# A minibinder against a GNAT family acetyltransferase

The starting design is a helical minibinder of 78 residues, set against loops and helices of a GNAT family acetyltransferase from Pseudomonadota. Every structure and outcome here is a computed prediction, with no laboratory measurement behind it.

Target: MTYRITTDLDDMDFSVIHGFIANSYWARGIPETTLRKALENSLCFAVLTAEGELVAFARMITDRATFAYLADVFVLESYRGLGLSKKMMSAILAHQDLQGLRRMMLATKDAHGLYKQFGFEAIAEPDRLMQYLRPNVYQAAD

Starting design: SEEELEKMSLEELEALAEYYRKYGDEMPDEHLVDFYRVLRYALKKAKEAGNEEAAEKYREFLEKAEQAMSEEELEKAR

A model of the two together, with the target as the first chain:
Amino acid sequence: MTYRITTDLDDMDFSVIHGFIANSYWARGIPETTLRKALENSLCFAVLTAEGELVAFARMITDRATFAYLADVFVLESYRGLGLSKKMMSAILAHQDLQGLRRMMLATKDAHGLYKQFGFEAIAEPDRLMQYLRPNVYQAAD
Amino acid sequence: SEEELEKMSLEELEALAEYYRKYGDEMPDEHLVDFYRVLRYALKKAKEAGNEEAAEKYREFLEKAEQAMSEEELEKAR
């Protein structure tokens, strides 16, 4: 396999990451400054081509000791179906700073079959999770 | 099978390729060999139809798939 996985933000094309996430259903309109801060305070994973082009991404929000939340997972459309998200998940689960965590969490609309392969399960008592949602936080004021 | 793929129209092969694109990562790893075969027959049918846009699309996607495959997977797929 000639694709490479990196956790070095200097290897990651921010414009590609922002372009995808700002048009996603979960973070539509996210400002560049907000996303830069998020990346800088997370453990990020990217899949690169041999030419160094970013084609897949994931972000672990974590204290590297007790808990992690997997966010912003994507594979560029023309690279889907090739097992790159599986390779990225394997790298995530093998990463030294992510060992020994009591819990890793994610939310997914339509990728349950992918994450089940890596040991993720639906939460048995979902009512125990609560959120404070600001659904319009990235929308500009009129 | 390859016999079944050979009988499929370009439109049917395109639908099957799109299915693998959307759902392949939820399948066992052997899916990549099967996906590659679908792409190869889609390219073949696109060339036979003179559909140069489709032929280029599947040629490019085959290249991306080969870069993700092991030598063992490539031997099985070819």

From binder helix 2, Arg21 pairs with target Glu77, Asp25 hydrogen-bonds to target Gly83 and Ser85, and Glu26 rests against target Gly113. The following loop and helix 3 meet target Gly81, Leu82 and Lys86, while helix 4 lies along target Thr2, Tyr3, Ser78 and Tyr79.

All substitutions are in the binder. Each mutant is built from and compared with the reference, the best design so far.

## The loop after helix 2 and its neighbours

Problem: Do M27E and A65I weaken predicted binding?

Solution: No, it looks unaffected, and the reference stays. Binder residue 27 bonds to target Lys86 through its backbone, which glutamate preserves. Ile65 makes fuller contact with target Leu82 than alanine does, but binder Phe35 loses touch with that leucine.

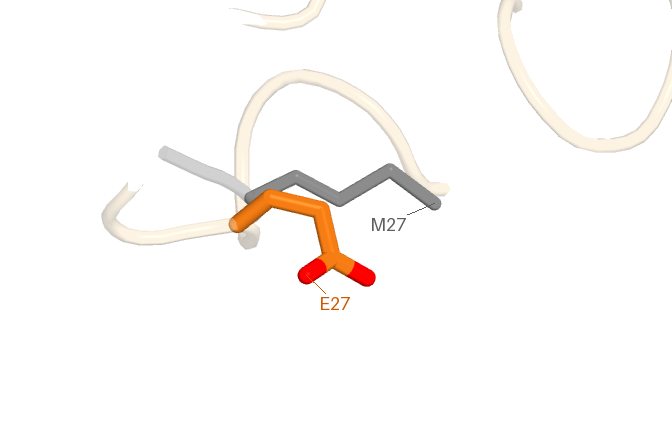
M27E, with the old side chain gray and the new one orange; target residues, blue in close-ups, are too distant to appear here. Here and below, any dashes link polar atoms that lie close in one sampled model; only those that persist from model to model count as bonds in the text.

Problem: Is modelled binding enhanced by Y20K with D29Q?

Solution: No, it is essentially unaltered, and neither is kept. Binder residue 20 only grazes target Gly81 in either form. Gln29 gives up the salt bridge to target Lys86, suggesting that this charge pair contributes little.

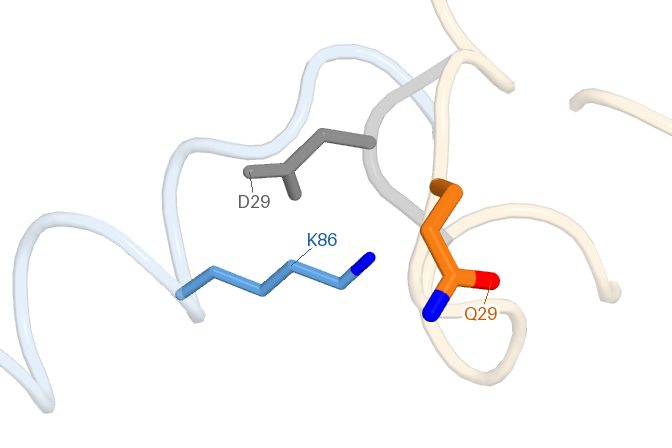
D29Q, shown with target Lys86.

## Helix 2 against the target's loops

Problem: Is there any binding benefit from D25I with Q67R?

Solution: None; the pair is a predicted liability and is dropped. Ile25 touches target Leu114 but cannot make aspartate's side-chain hydrogen bonds to target Gly83 and Ser85. Arg67 trades a backbone bond with target Thr2 for a salt bridge to target Glu51. Either loss could be responsible.

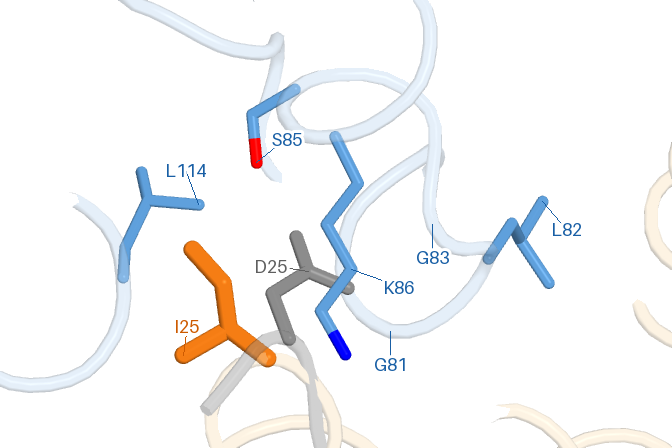
D25I among target Gly81, Leu82, Gly83, Ser85, Lys86 and Leu114.

Problem: What is the call on R21Y: keep, cut or indifferent?

Solution: Cut; predicted binding worsens greatly. Tyr21 retains the hydrogen bond to the backbone of target Glu77 and leans against that residue, but the salt bridge disappears. A rigid aromatic ring may suit this polar spot poorly, although the contacts do not explain so large a drop.

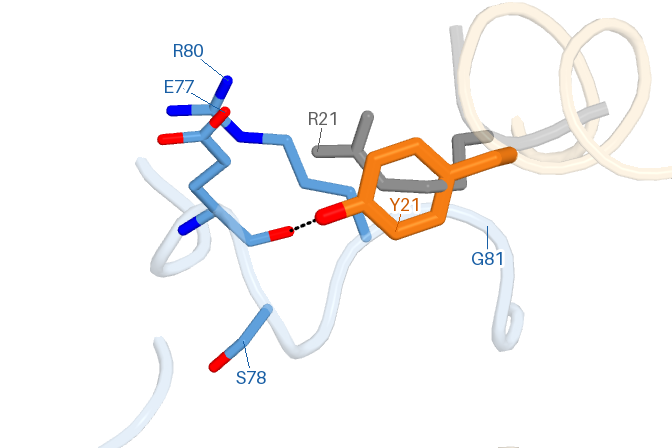
R21Y beside target Glu77, Ser78, Arg80 and Gly81.

Problem: Does E26Q weaken predicted binding?

Solution: No, it strengthens it, and this mutant becomes the reference. Gln26 retains glutamate's contacts with target Gly113 and Gln117, adds hydrogen bonds to the backbone of target Asp110 and Gly113, and nestles against target Ala111 and Leu114. Its amide can donate hydrogen bonds, which a charged carboxylate cannot, and removing negative charge near target Asp110 probably helps too.

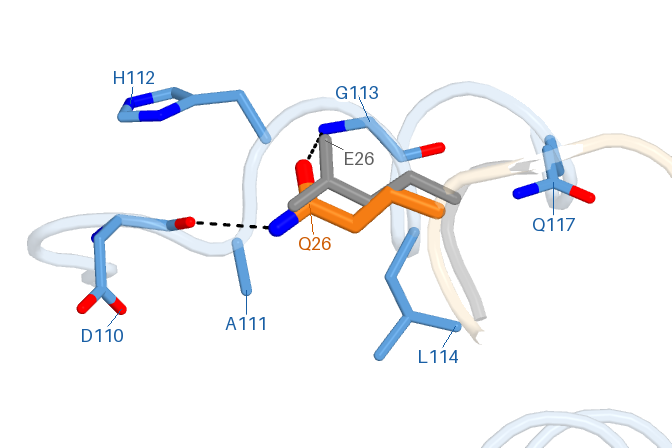
E26Q with target Asp110 through Leu114 and Gln117.

## Helix 4 and the target's amino terminus

Problem: Is modelled binding enhanced by K64N with Q67P?

Solution: Yes, it is enhanced, and both enter the reference. Asn64 hydrogen-bonds to the backbone of target Ser78, where lysine reaches the side chain, and stays against target Tyr79. Pro67 preserves the backbone bond with target Thr2 and the contact with target Tyr3. Less flexible residues may steady this patch, but neither substitution can be credited alone.

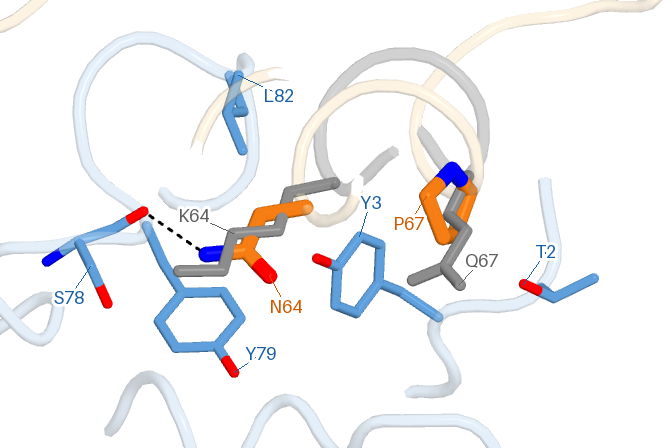
K64N and Q67P with target Thr2, Tyr3, Ser78, Tyr79 and Leu82.

Problem: Does A68P bring any binding benefit?

Solution: None; it is a severe predicted liability and is discarded. Ala68 sits against target Tyr3, whereas Pro68 has no lasting target contact. Binder Pro67 also leaves that tyrosine, and binder Glu66 meets it instead. Consecutive prolines plausibly distort this end of helix 4.

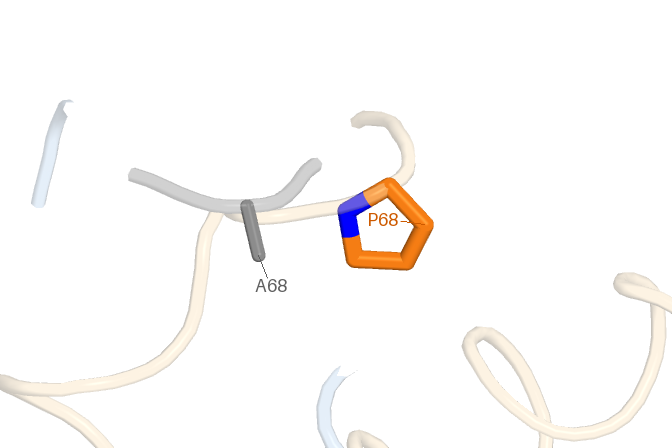
A68P, with the old binder overlaid on the new pose and no target residue near enough to draw.

## The patches around target Ser78 and Gly113

Problem: Keep, cut or indifferent on R21Q with F61L?

Solution: Keep; predicted binding improves, so the reference now carries R21Q, E26Q, F61L, K64N and Q67P. Gln21 holds the hydrogen bond to the backbone of target Glu77 without the salt bridge, which therefore seems dispensable. Leu61 touches target Ser78 as phenylalanine does. The contacts reveal neither why the pair helps nor which substitution matters.

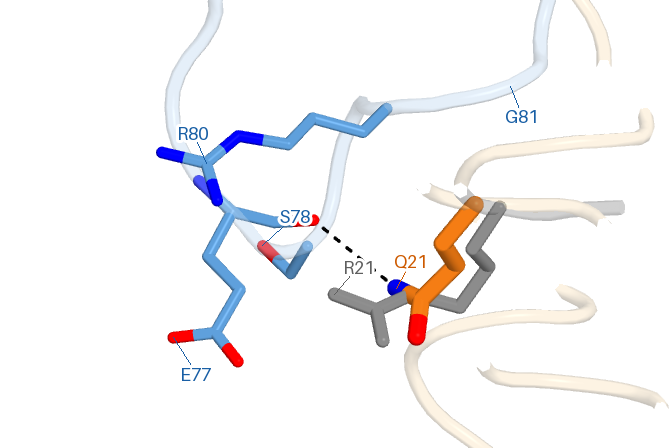
R21Q beside target Glu77, Ser78, Arg80 and Gly81.

Problem: Do Q26W and P67I weaken predicted binding?

Solution: Yes, sharply, and the reference stands. Trp26 covers glutamine's patch but loses the hydrogen bonds to the backbone of target Asp110 and Gly113. Ile67 lies along target Met1, Thr2 and Tyr3 without proline's backbone bond to Thr2. Nonpolar bulk seems a poor replacement for these bonds, though the two effects cannot be separated.

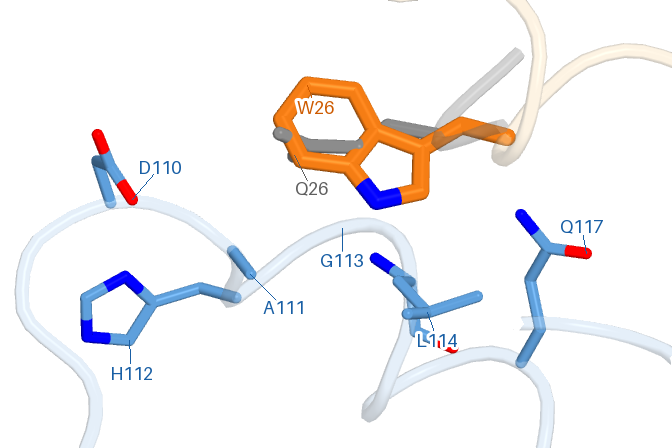
Q26W with target Asp110 through Leu114 and Gln117.

Problem: Is computed binding enhanced by E60Q with S70T?

Solution: No, it is essentially unchanged, and neither is carried forward. Gln60 loses only a glancing contact with target Ser78, and binder residue 70 has no stable target partner as serine or threonine.

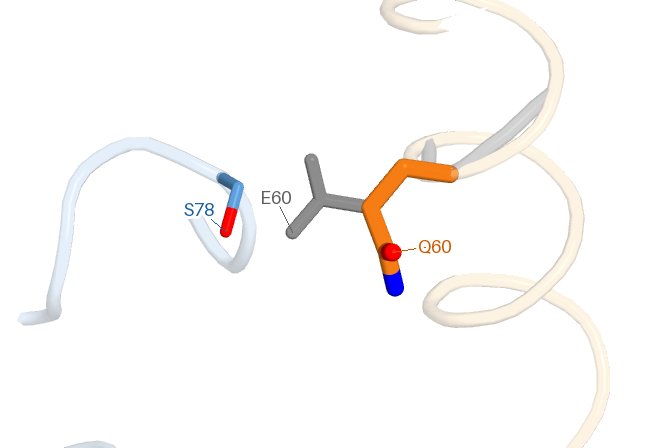
E60Q, shown with target Ser78.

Problem: Is there any binding benefit from Q26Y with A68F?

Solution: None; the mutant is a predicted liability and is set aside. Tyr26 keeps the hydrogen bond to target Asp110 but loses those to target Gly113 and Gln117, and neighbouring binder Asp25 sheds contacts too. Phe68 reaches beyond target Tyr3 to target Val47, Tyr79, Leu84 and Lys87, so a wider footprint does not guarantee a better prediction.

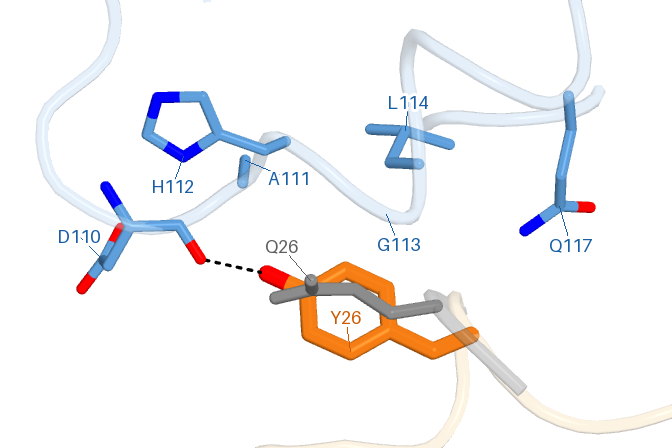
Q26Y with target Asp110 through Leu114 and Gln117.

## Outlying positions and the patch around target Leu82

Problem: What is the call on E73Q: keep, cut or indifferent?

Solution: Indifferent; predicted binding is flat, so Glu73 stays. This position in binder helix 5 has no persistent target contact with or without its charge.

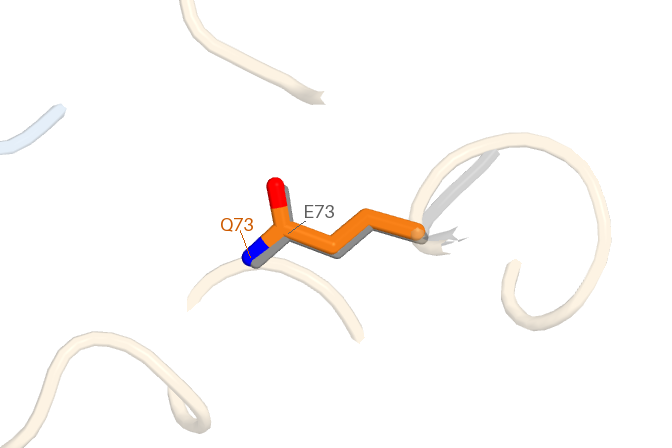
E73Q, with no target residue close enough to show.

Problem: Do L32Y and N64Y weaken predicted binding?

Solution: Yes, they do, and both are dropped. Tyr32 spreads from target Leu82 onto the flanking glycines and hydrogen-bonds to target Lys86, while Tyr64 loses asparagine's hydrogen bonds to target Ser78. Binder Gln21 and His31 also lose their bonds to the target backbone, suggesting that one or both rings disturb the surrounding fit.

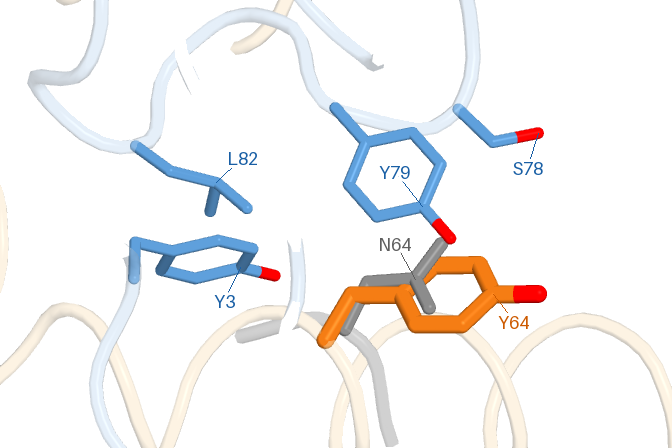
N64Y with target Tyr3, Ser78, Tyr79 and Leu82.

Problem: Is modelled binding enhanced by K47E?

Solution: No, it is much the same, and Lys47 remains. Neither side chain engages the target steadily from this part of binder helix 3, which probably explains why reversing the charge is tolerated.

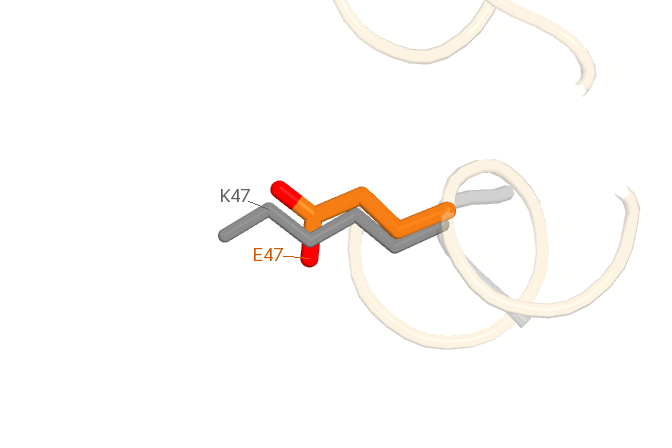
K47E, with no target residue within drawing range.

Problem: Does F35H offer any binding benefit?

Solution: None; it is a predicted liability, and Phe35 stays. Phenylalanine covers target Gly81 and Leu82. Histidine gains a hydrogen bond to the glycine's backbone but loses the leucine, suggesting that nonpolar contact is worth more here.

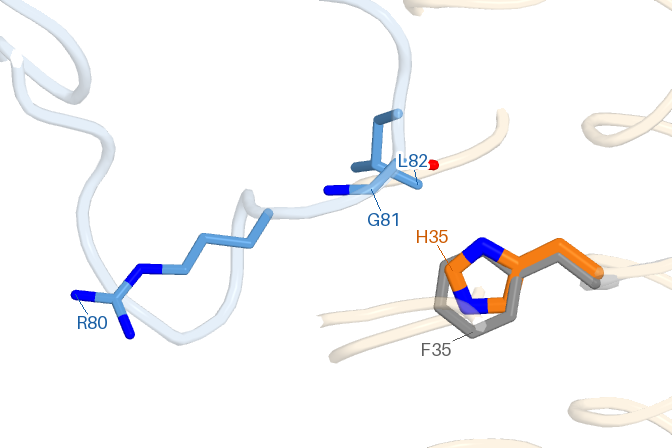
F35H beside target Arg80, Gly81 and Leu82.

## Facing target Gly113 and Tyr3

Problem: Keep, cut or indifferent on Q26S with A68F?

Solution: Cut; predicted binding worsens greatly. Ser26 retains only its backbone bond to target Gln117. Phe68 again spreads across target Tyr3, Val47, Tyr79 and Leu84, while binder Asn64 loses its backbone bond to target Tyr3. The Q26Y mutant shares both A68F and this reference yet suffers less, so serine appears poorer than tyrosine, probably because it is too short to reach the patch.

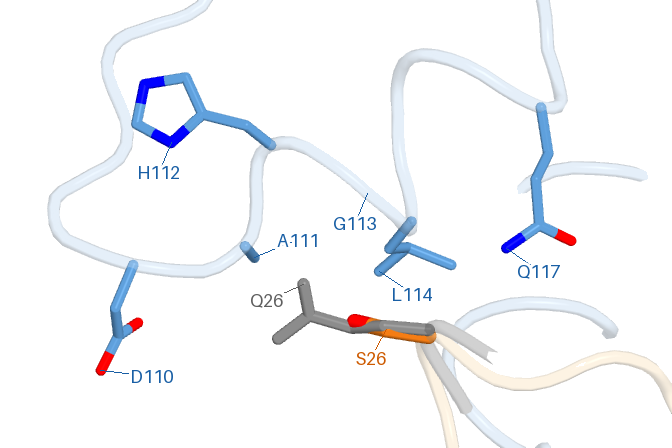
Q26S with target Asp110 through Leu114 and Gln117.

## The whole interface

The best design carries R21Q, E26Q, F61L, K64N and Q67P. It is predicted to bind far better than the start, and its interface is modelled with confidence.

Final design: SEEELEKMSLEELEALAEYYQKYGDQMPDEHLVDFYRVLRYALKKAKEAGNEEAAEKYRELLENAEPAMSEEELEKAR

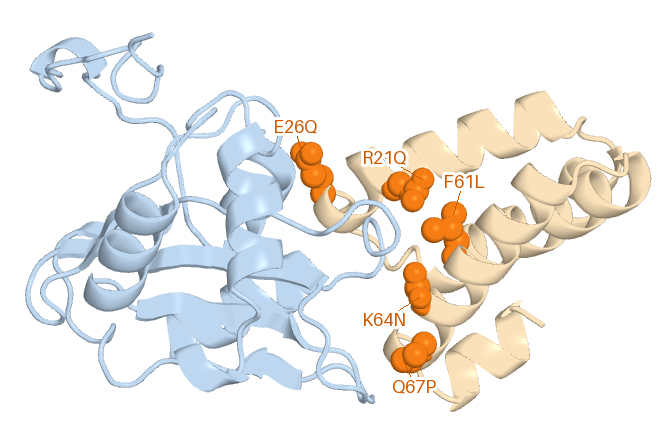
The final complex, with the target pale blue, the binder pale orange and side chains that differ from the start as orange spheres.

Against this target, the predictions favor neutral amides that reach exposed backbone. The clearest case is binder Gln26, bonding to target Asp110 and Gly113. Binder Gln21 at target Glu77 and Asn64 at target Ser78 fit the pattern, although each arrives with a second substitution. Binder Asp25 adds a short polar link to target Gly83 and Ser85.

Around these bonds, the favored design places nonpolar side chains: Leu32 and Phe35 over target Leu82, Leu61 beside target Ser78, and compact Pro67 and Ala68 against target Tyr3. Charge changes at binder positions 20, 27, 29, 47, 60 and 73 make little computed difference.

The predictions disfavor tyrosine at binder position 21, histidine at 35 and proline at 68. On the less direct evidence of paired substitutions, they also disfavor aromatics or serine at 26, and added bulk that costs hydrogen bonds at 25, 64 or 67.